# Tuning a minibinder against a xylanase CBM6 domain

The target is the CBM6 carbohydrate-binding domain of endo-1,4-beta-xylanase A from Thermoclostridium stercorarium. The site combines an acidic patch with neighboring strands that expose hydrophobic side chains and backbone groups.

Target sequence: SNIQAEDYDSSYGPNLQIFSLPGGGSAIGYIENGYSTTYKNIDFGDGATSVTARVATQNATTIQVRLGSPSGTLLGTIYVGSTGSFDTYRDVSATISNTAGVKDIVLVFSGPVNVDWFVFS

Starting binder, 91 residues in three helices: MFDSFTPEQVQSIYAAFKGQYAFLKEVHPAYLRGEGGADALFREQVTILHARVRRKLARFGLPPPPADLSADEKYDYIERLMEHLERRLAQ

Predicted structure:
């Protein structure tokens, strides 16, 4: 099931904020290079090899998916092209290393991007 | 009310919400004065935080606050929760 981006268990980023979306729900944003969000106890079941995130950004950026900590094993990188604005959301997918069982996941950001949710499959 | 939280739950809940709570505390006086930009910001942010708190408590099997509270009631609950957690962590 989808992981709501705002349901992080911890974060690094002095200006990171959560905000309401017009259609309902929330997103995280006001993200700068080096910010991160941590999601504990994610159940990958028998394994996942892909991540999909619903994102909005004016300029292209990346989101690293790491295991355990912001400097942990890199599972994969989501390459986010411009969606035209911080209000225009698109689904973007990336391959990750096969990951199974219950793990802590960290998103590490390289620049501005709004994230609604993400999901492993 | 919050006395049954395990030490692990106390730390996890506090870590998840301390930043947003600090922000709400900073804006709260302006909200109480009815300043227009602060009023809208506070109402949005307390709604978001309250929903996050409800979901996290539910994941721990802990009783969440009611969903249908006013902004003032949401903040009162969050303040009581966070101040309790701060006292527990100071012990």
């Amino acid at each position: 099931s989808n992981i709501q981006a705002e349901d992080y268990d911890s974060s690094y980023g002095p200006n990171l904020q959560i905000f309401s979306l017009p259609g309902g729900g929330s997103a995280i944003g006001y993200i700068e290079n080096g910010y991160s969000t941590t999601y504990k106890n994610i159940d990958f079941g028998d394994g996942a090899t892909s991540v999909t995130a619903r994102v909005a950004t004016q300029n292209a950026t990346t989101i690293q998916v790491r295991l355990g900590s912001p400097s942990g094993t890199l599972l994969g990188t989501i390459y986010v092209g411009s969606t035209g604005s911080f209000d225009t959301y698109r689904d973007v997918s990336a391959t990750i290393s096969n990951t199974a069982g219950v793990k802590d996941i960290v998103l590490v950001f390289s620049g501005p991007v709004n994230v609604d949710w993400f999901v492993f499959s | 009310m919050f006395d049954s939280f395990t030490p692990e739950q106390v730390q996890s809940i506090y870590a998840a919400f301390k930043g947003q709570y600090a922000f709400l505390k900073e804006v709260h006086p302006a909200y109480l004065r009815g300043e227009g930009g602060a009023d809208a910001l506070f109402r949005e942010q307390v709604t978001i935080l309250h929903a996050r708190v409800r979901r996290k408590l539910a994941r721990f099997g802990l009783p969440p606050p009611p969903a249908d509270l006013s902004a003032d009631e949401k903040y009162d609950y969050i303040e009581r929760l966070m101040e309790h957690l701060e006292r527990r962590l100071a012990q």

Helix 2 supplies most of the starting interface. Binder E44 and Q45 hydrogen-bond to the backbone of target S20 and I18, respectively, while I48 rests against target I18 and F19. Binder R52 hydrogen-bonds to the backbone of target E6 and Y8, and also lies against I18. Salt bridges join binder R55 to target E6 and D7, and binder K56 to target D9. From helix 1, A16 also meets D9.

All structures here are computed, and every change in binding is predicted rather than measured. Each mutant is made from the best design so far, called the incumbent.

## R43E + I48V

Consider R43E + I48V, which is predicted to worsen binding. Binder R43 has no lasting target contact, whereas I48 covers target I18 and F19. The mutant cannot be placed reliably. Valine may be too short for that hydrophobic patch, although the charge reversal could also contribute.

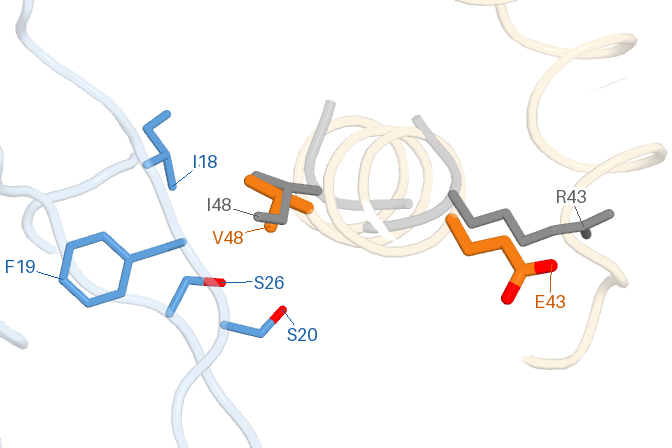
Binder I48V and R43E with target I18, F19, S20 and S26, showing old side chains in gray, new ones in orange and target residues in blue. In every panel, a dashed line is a polar contact in that particular model; a bond that most other predictions lack is treated as absent in the text.

## A15E + A16K + L32E + F60Q

Our model estimates that A15E + A16K + L32E + F60Q diminishes binding. Binder A15 grazes target D9 and A16 sits against it, while L32 and F60 lie outside the interface. No dependable complex emerges. Lysine may crowd position 16, or losing hydrophobic residues may unsettle the fold.

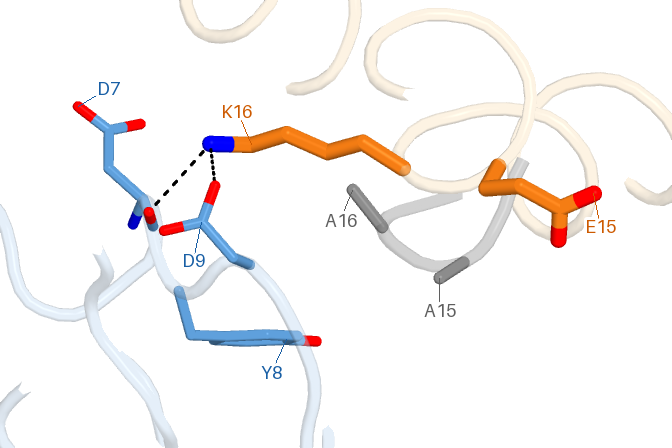
Binder A16K and A15E with target D7, Y8 and D9.

## A16I + Q45I

Of the incumbent and A16I + Q45I, the incumbent is by far the better predicted binder. Isoleucine adds bulk beside target D9, and at position 45 its side chain cannot hydrogen-bond to the backbone of target I18. Either could explain the mutant's uncertain placement.

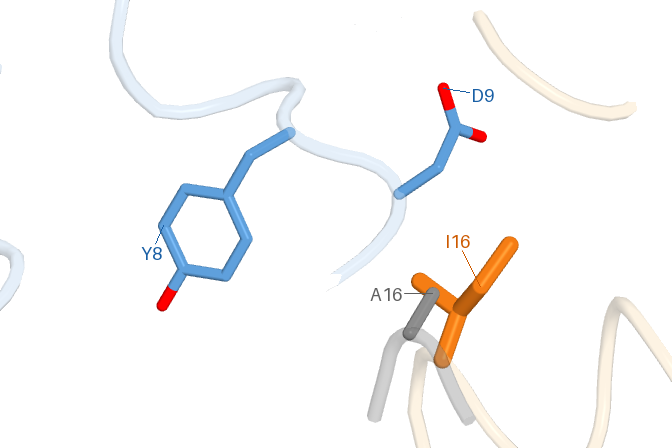
Binder A16I with target Y8 and D9.

## Q20I + I48W + R52Y + R59E

Consider Q20I + I48W + R52Y + R59E, which is expected to weaken binding greatly. Binder Q20 and R59 only brush target I18 and D7, but I48 and R52 are central. No reliable arrangement remains. The rings may fit poorly, and glutamate may be repelled by the acidic patch.

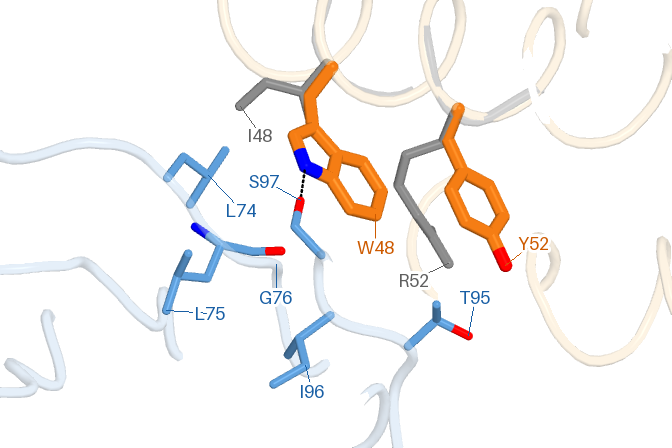
Binder I48W and R52Y, with the old binder overlaid on the new pose, beside target L74, L75, G76, T95, I96 and S97.

## A16R + Q20L + R52F + R55S

Our model estimates that A16R + Q20L + R52F + R55S sharply reduces binding. Phenylalanine cannot reproduce binder R52's hydrogen bonds to target E6 and Y8, nor serine R55's salt bridges. The new arginine at 16 apparently does not compensate, and the mutant's position is unresolved.

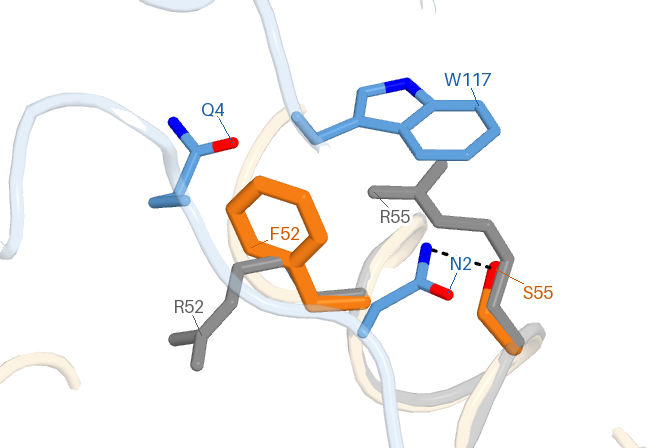
Binder R52F and R55S, with the old binder overlaid on the new pose, beside target N2, Q4 and W117.

## A15E + P63E + L85V

Of the incumbent and A15E + P63E + L85V, the mutant is by far the better predicted binder, and it becomes the incumbent. Binder E15 merely skims target D9 and S10, while loop position 63 and helix 3 position 85 stay off the interface.

The unchanged binder A16, however, gains a backbone-to-backbone hydrogen bond with target D9. Helix 1 may be seated better, but no single mutation can take the credit.

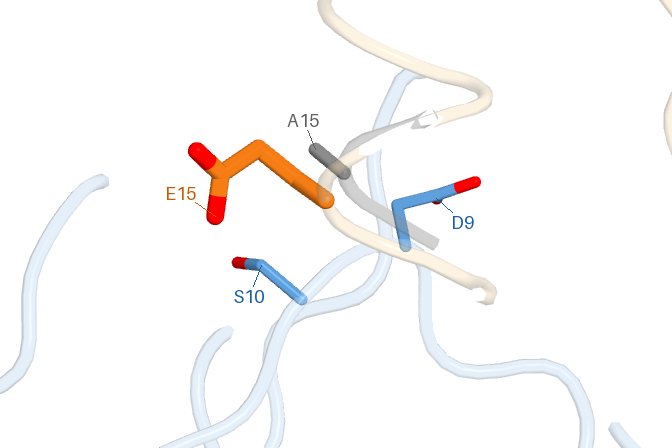
Binder A15E with target D9 and S10.

## Q20Y + E44H + I48F + R52Y

Consider Q20Y + E44H + I48F + R52Y, which is predicted to bind much less well. Rings replace the binder residues that engage target S20, I18, F19 and the backbone of E6 and Y8. No convincing complex forms, suggesting that this surface poorly accommodates so many rigid side chains.

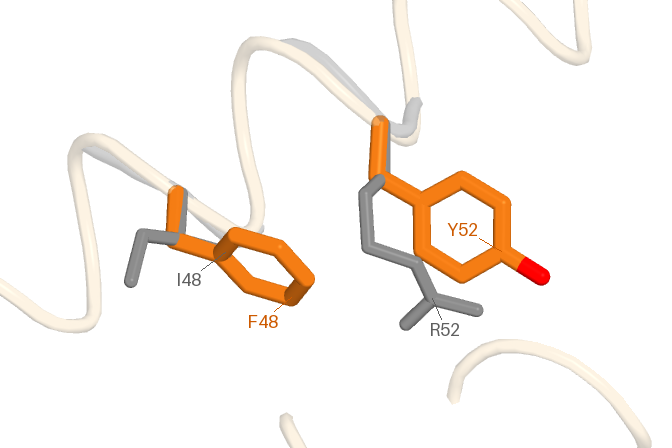
Binder R52Y and I48F, with the old binder overlaid on the new pose and no target residue near enough to draw.

## L41K + R59K

Our model estimates that L41K + R59K greatly boosts binding, so both helix 2 mutations are kept. Binder K41 just reaches target Q17, where leucine made no lasting contact. Position 59 trades a salt bridge with target D9 for glancing contact with target K40 and N41.

Binder I48 also gains target S26, while E44 loses its hydrogen bond to the S20 side chain. These shifts do not readily explain so large a gain.

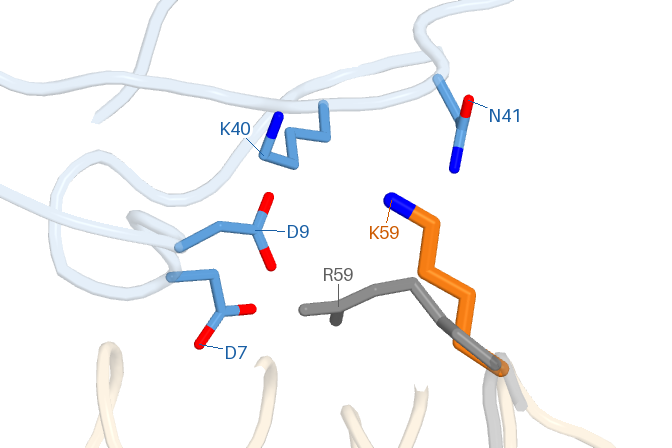
Binder R59K with target D7, D9, K40 and N41.

## Q20H + D39H + K41L + K59R

Between the incumbent and Q20H + D39H + K41L + K59R, predicted binding favors the incumbent. Binder H20 still brushes target I18, and H39 and L41 are out of contact. R59 forms salt bridges with target D7 and D9, and E44 regains its bond to the S20 side chain, but A16 loses its backbone bond to D9. Added salt bridges thus need not improve a design.

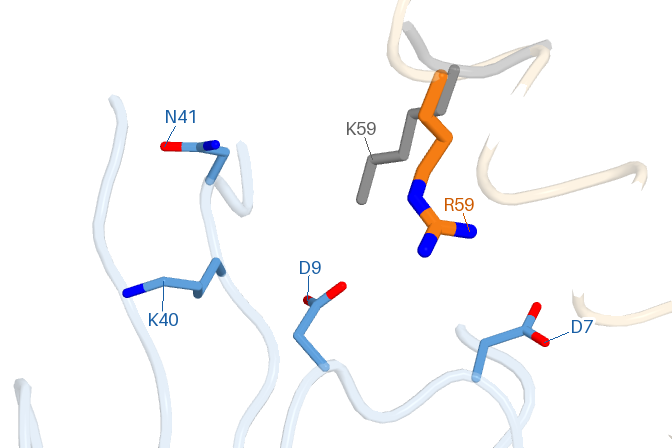
Binder K59R with target D7, D9, K40 and N41.

## I13M + A16S + K18S + K59R

Consider I13M + A16S + K18S + K59R, which slightly weakens modelled binding. Binder S16 keeps alanine's contacts and adds a hydrogen bond to the backbone of target D9. R59 again pairs with target D7 and D9, and binder positions 13 and 18 remain uninvolved. The contacts do not explain the small loss.

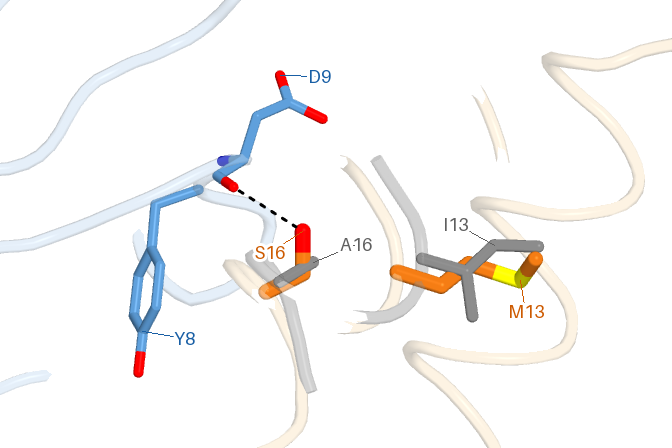
Binder A16S and I13M with target Y8 and D9.

## H28R + K41H

Our model estimates that H28R + K41H diminishes binding. Binder position 28 stays off the target, and H41 loses lysine's light contact with target Q17. Binder I48 also leaves target S26, while E44 regains its bond to the S20 side chain. Helix 2 may have slipped toward its earlier seating.

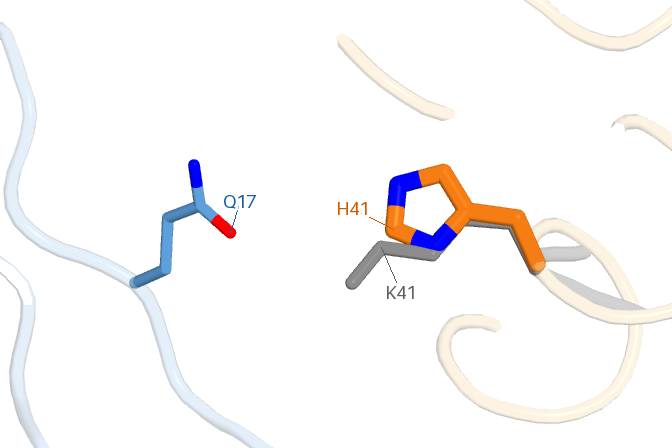
Binder K41H with target Q17.

## I48V + R52M

Of the incumbent and I48V + R52M, the incumbent is predicted to bind far better. Valine shortens the side chain spanning target I18, F19 and S26. Methionine retains much of arginine's length but cannot donate hydrogen bonds to target E6 and Y8. The mutant has no trustworthy placement, perhaps for both reasons.

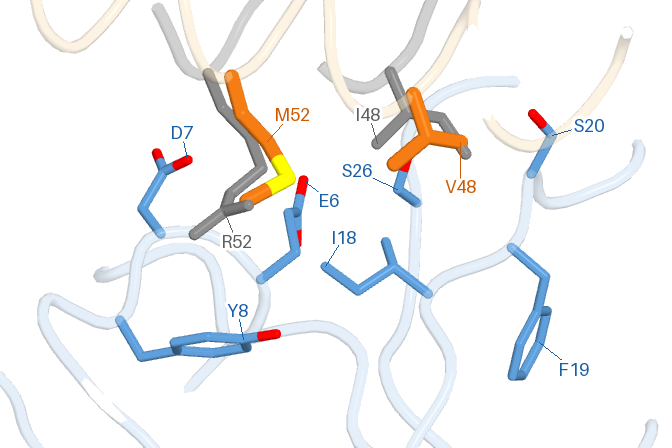
Binder R52M and I48V with target E6, D7, Y8, I18, F19, S20 and S26.

## E44L + R52L + R55H

Consider E44L + R52L + R55H, which is expected to impair binding severely. Leucine side chains cannot hydrogen-bond to the backbone of target S20, E6 or Y8. Histidine, short and mostly neutral, is an unlikely substitute for arginine beside target E6 and D7. These losses probably explain why no settled complex appears.

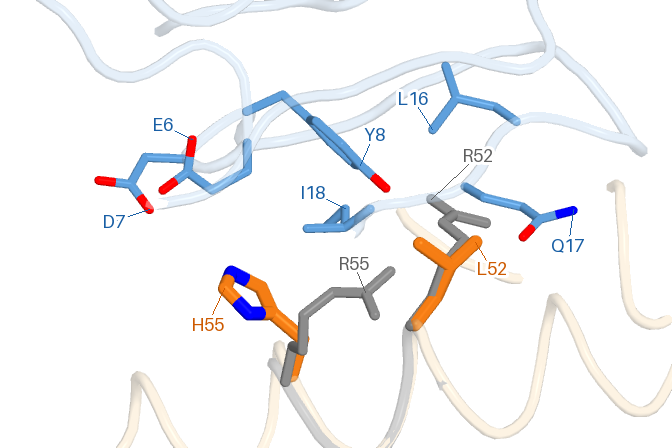
Binder R52L and R55H, with the old binder overlaid on the new pose, beside target E6, D7, Y8, L16, Q17 and I18.

## P29A + V53A + F60L + P64V

Our model estimates that P29A + V53A + F60L + P64V improves binding slightly, making this mutant the incumbent. None of these positions steadily contacts the target, before or after. Elsewhere, binder F23 settles against target Q17 and E44 against target F19, while I48 leaves S26. A small adjustment within the binder is a plausible cause.

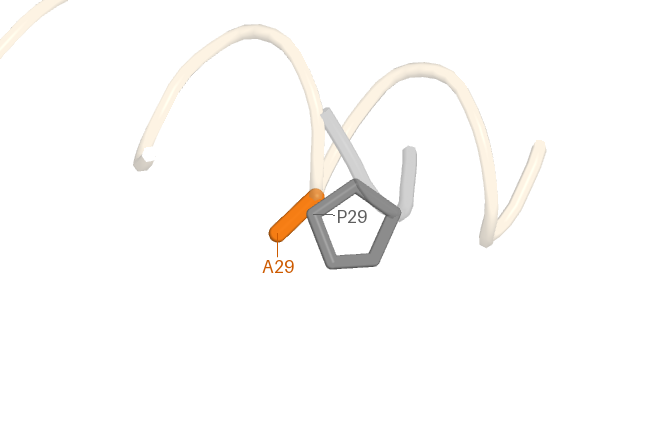
Binder P29A, with the old binder overlaid on the new pose and no target residue within drawing range.

## A30R + D39E + K41Q + D76E

Of the incumbent and A30R + D39E + K41Q + D76E, neither is the clearly better predicted binder, so the incumbent stays. Binder positions 30, 39 and 76 lie outside the interface. Q41 gives up the faint contact with target Q17, and E44 leaves target F19, at no evident net cost.

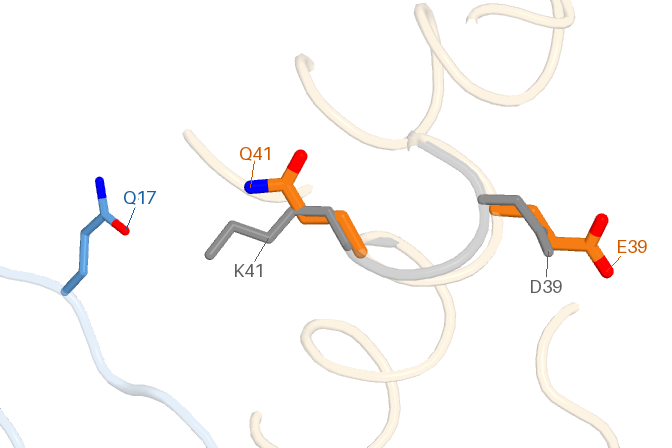
Binder K41Q and D39E with target Q17.

## D3E + Q11R + K41L + V85L

Consider D3E + Q11R + K41L + V85L, which greatly worsens computed binding. Binder positions 41 and 44 lose target Q17 and F19, just as in the previous mutant, so those contacts cannot explain the drop. Positions 3, 11 and 85 remain off the target. K41L and V85L each undo part of an earlier large gain, which makes them suspects, though neither is isolated.

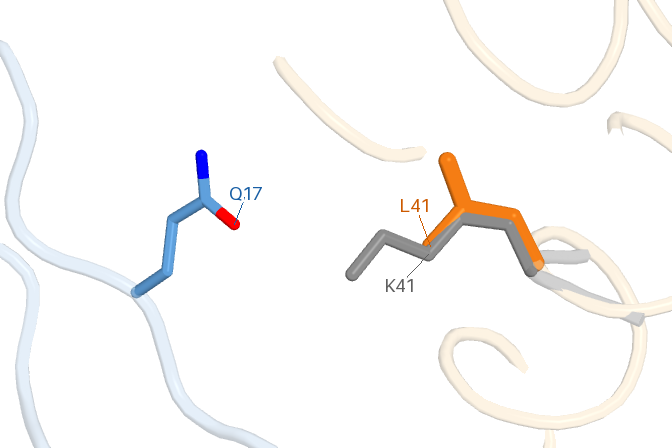
Binder K41L with target Q17.

## Q9N + A30R

Our model estimates that Q9N + A30R leaves binding about the same, and the incumbent is retained. Neither helix 1 position engages the target in either design, which fits the neutral result.

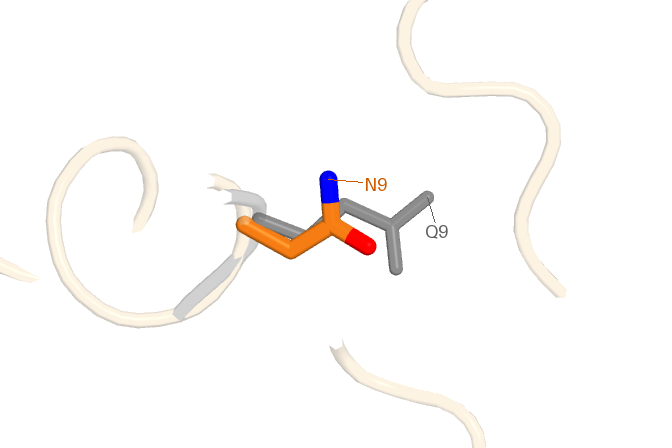
Binder Q9N, with no target residue close enough to draw.

## K41Q + E44D + A67E

Between the incumbent and K41Q + E44D + A67E, predicted binding slightly favors the incumbent. Binder D44 hydrogen-bonds to the side chain of target S20, but loses glutamate's backbone bond there and its fit against F19 and S20. Q41 leaves target Q17, and loop position 67 makes no lasting contact. Because K41Q also appears in a neutral mutant, aspartate's shorter reach is the likelier cause.

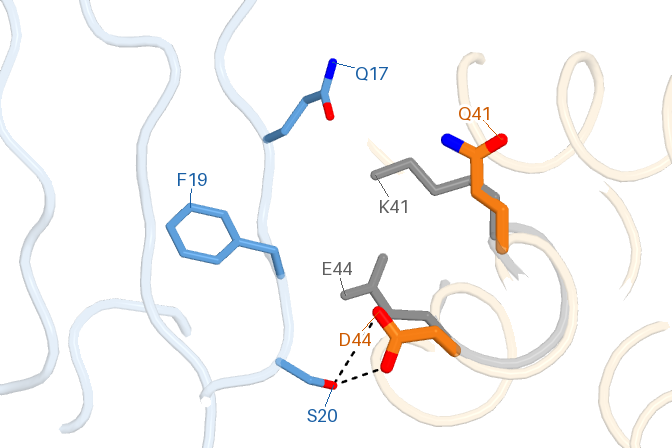
Binder E44D and K41Q with target Q17, F19 and S20.

## R55Y + K56L

Consider R55Y + K56L, which is predicted to weaken binding drastically. The mutations remove the positive charges that pair with target E6, D7 and D9. The binder can no longer be positioned with confidence, suggesting that the acidic patch needs charged partners.

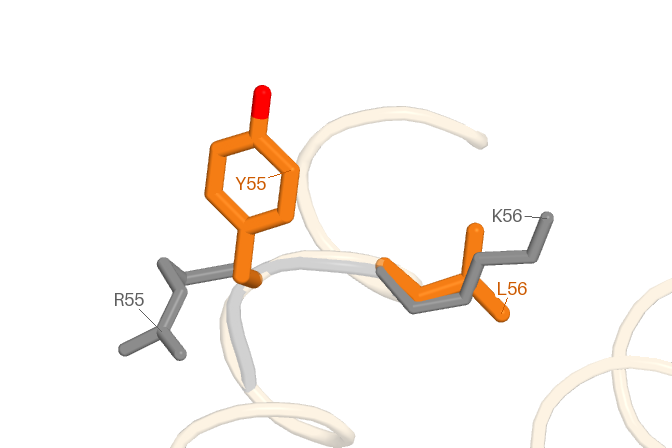
Binder R55Y and K56L, with the old binder overlaid on the new pose and no target residue near enough to show.

## The resulting design

The best design carries A15E + P29A + L41K + V53A + R59K + F60L + P63E + P64V + L85V. It is predicted to bind far better than the start, with a confidently modelled interface.

Final sequence: MFDSFTPEQVQSIYEAFKGQYAFLKEVHAAYLRGEGGADAKFREQVTILHARARRKLAKLGLEVPPADLSADEKYDYIERLMEHVERRLAQ

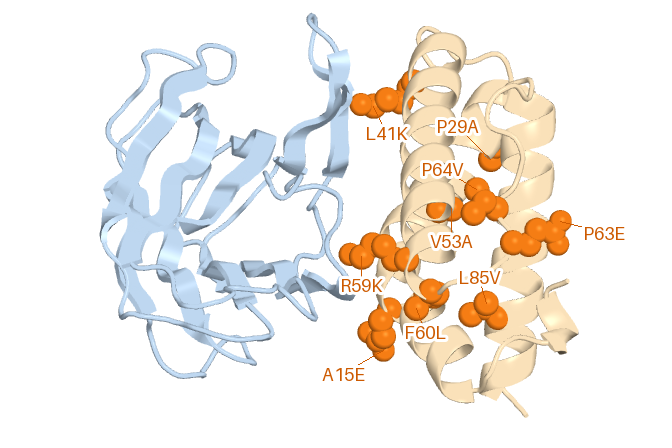
The final complex, with the target in pale blue, the binder in pale orange and side chains that differ from the start as orange spheres.

## What this target wants from a binder

The predictions favor preserving the central face of helix 2. At the acidic patch, that means positive charge: binder R55 for target E6 and D7, and K56 for target D9. Binder R52 offers both hydrogen-bond donors for the backbone of target E6 and Y8 and a long stem to lie against I18.

Along the strands, they favor a medium-sized hydrophobic residue, binder I48, over target I18 and F19. Beside it belong polar side chains long enough to reach the target backbone, E44 for S20 and Q45 for I18. On helix 1, a small residue at 16 allows close approach to target D9, while Q20 and F23 rest on target I18 and Q17.

The predictions argue against bulk at binder position 16, valine or aromatic rings at 48, and uncharged replacements at 52, 55 and 56, although all were tested in combination. Every predicted gain leaves these central residues intact and alters the rim or the supporting scaffold. There, the favored combinations include K41, K59 and V85, while mutants that restore L41 or R59 fare worse, even when arginine adds salt bridges.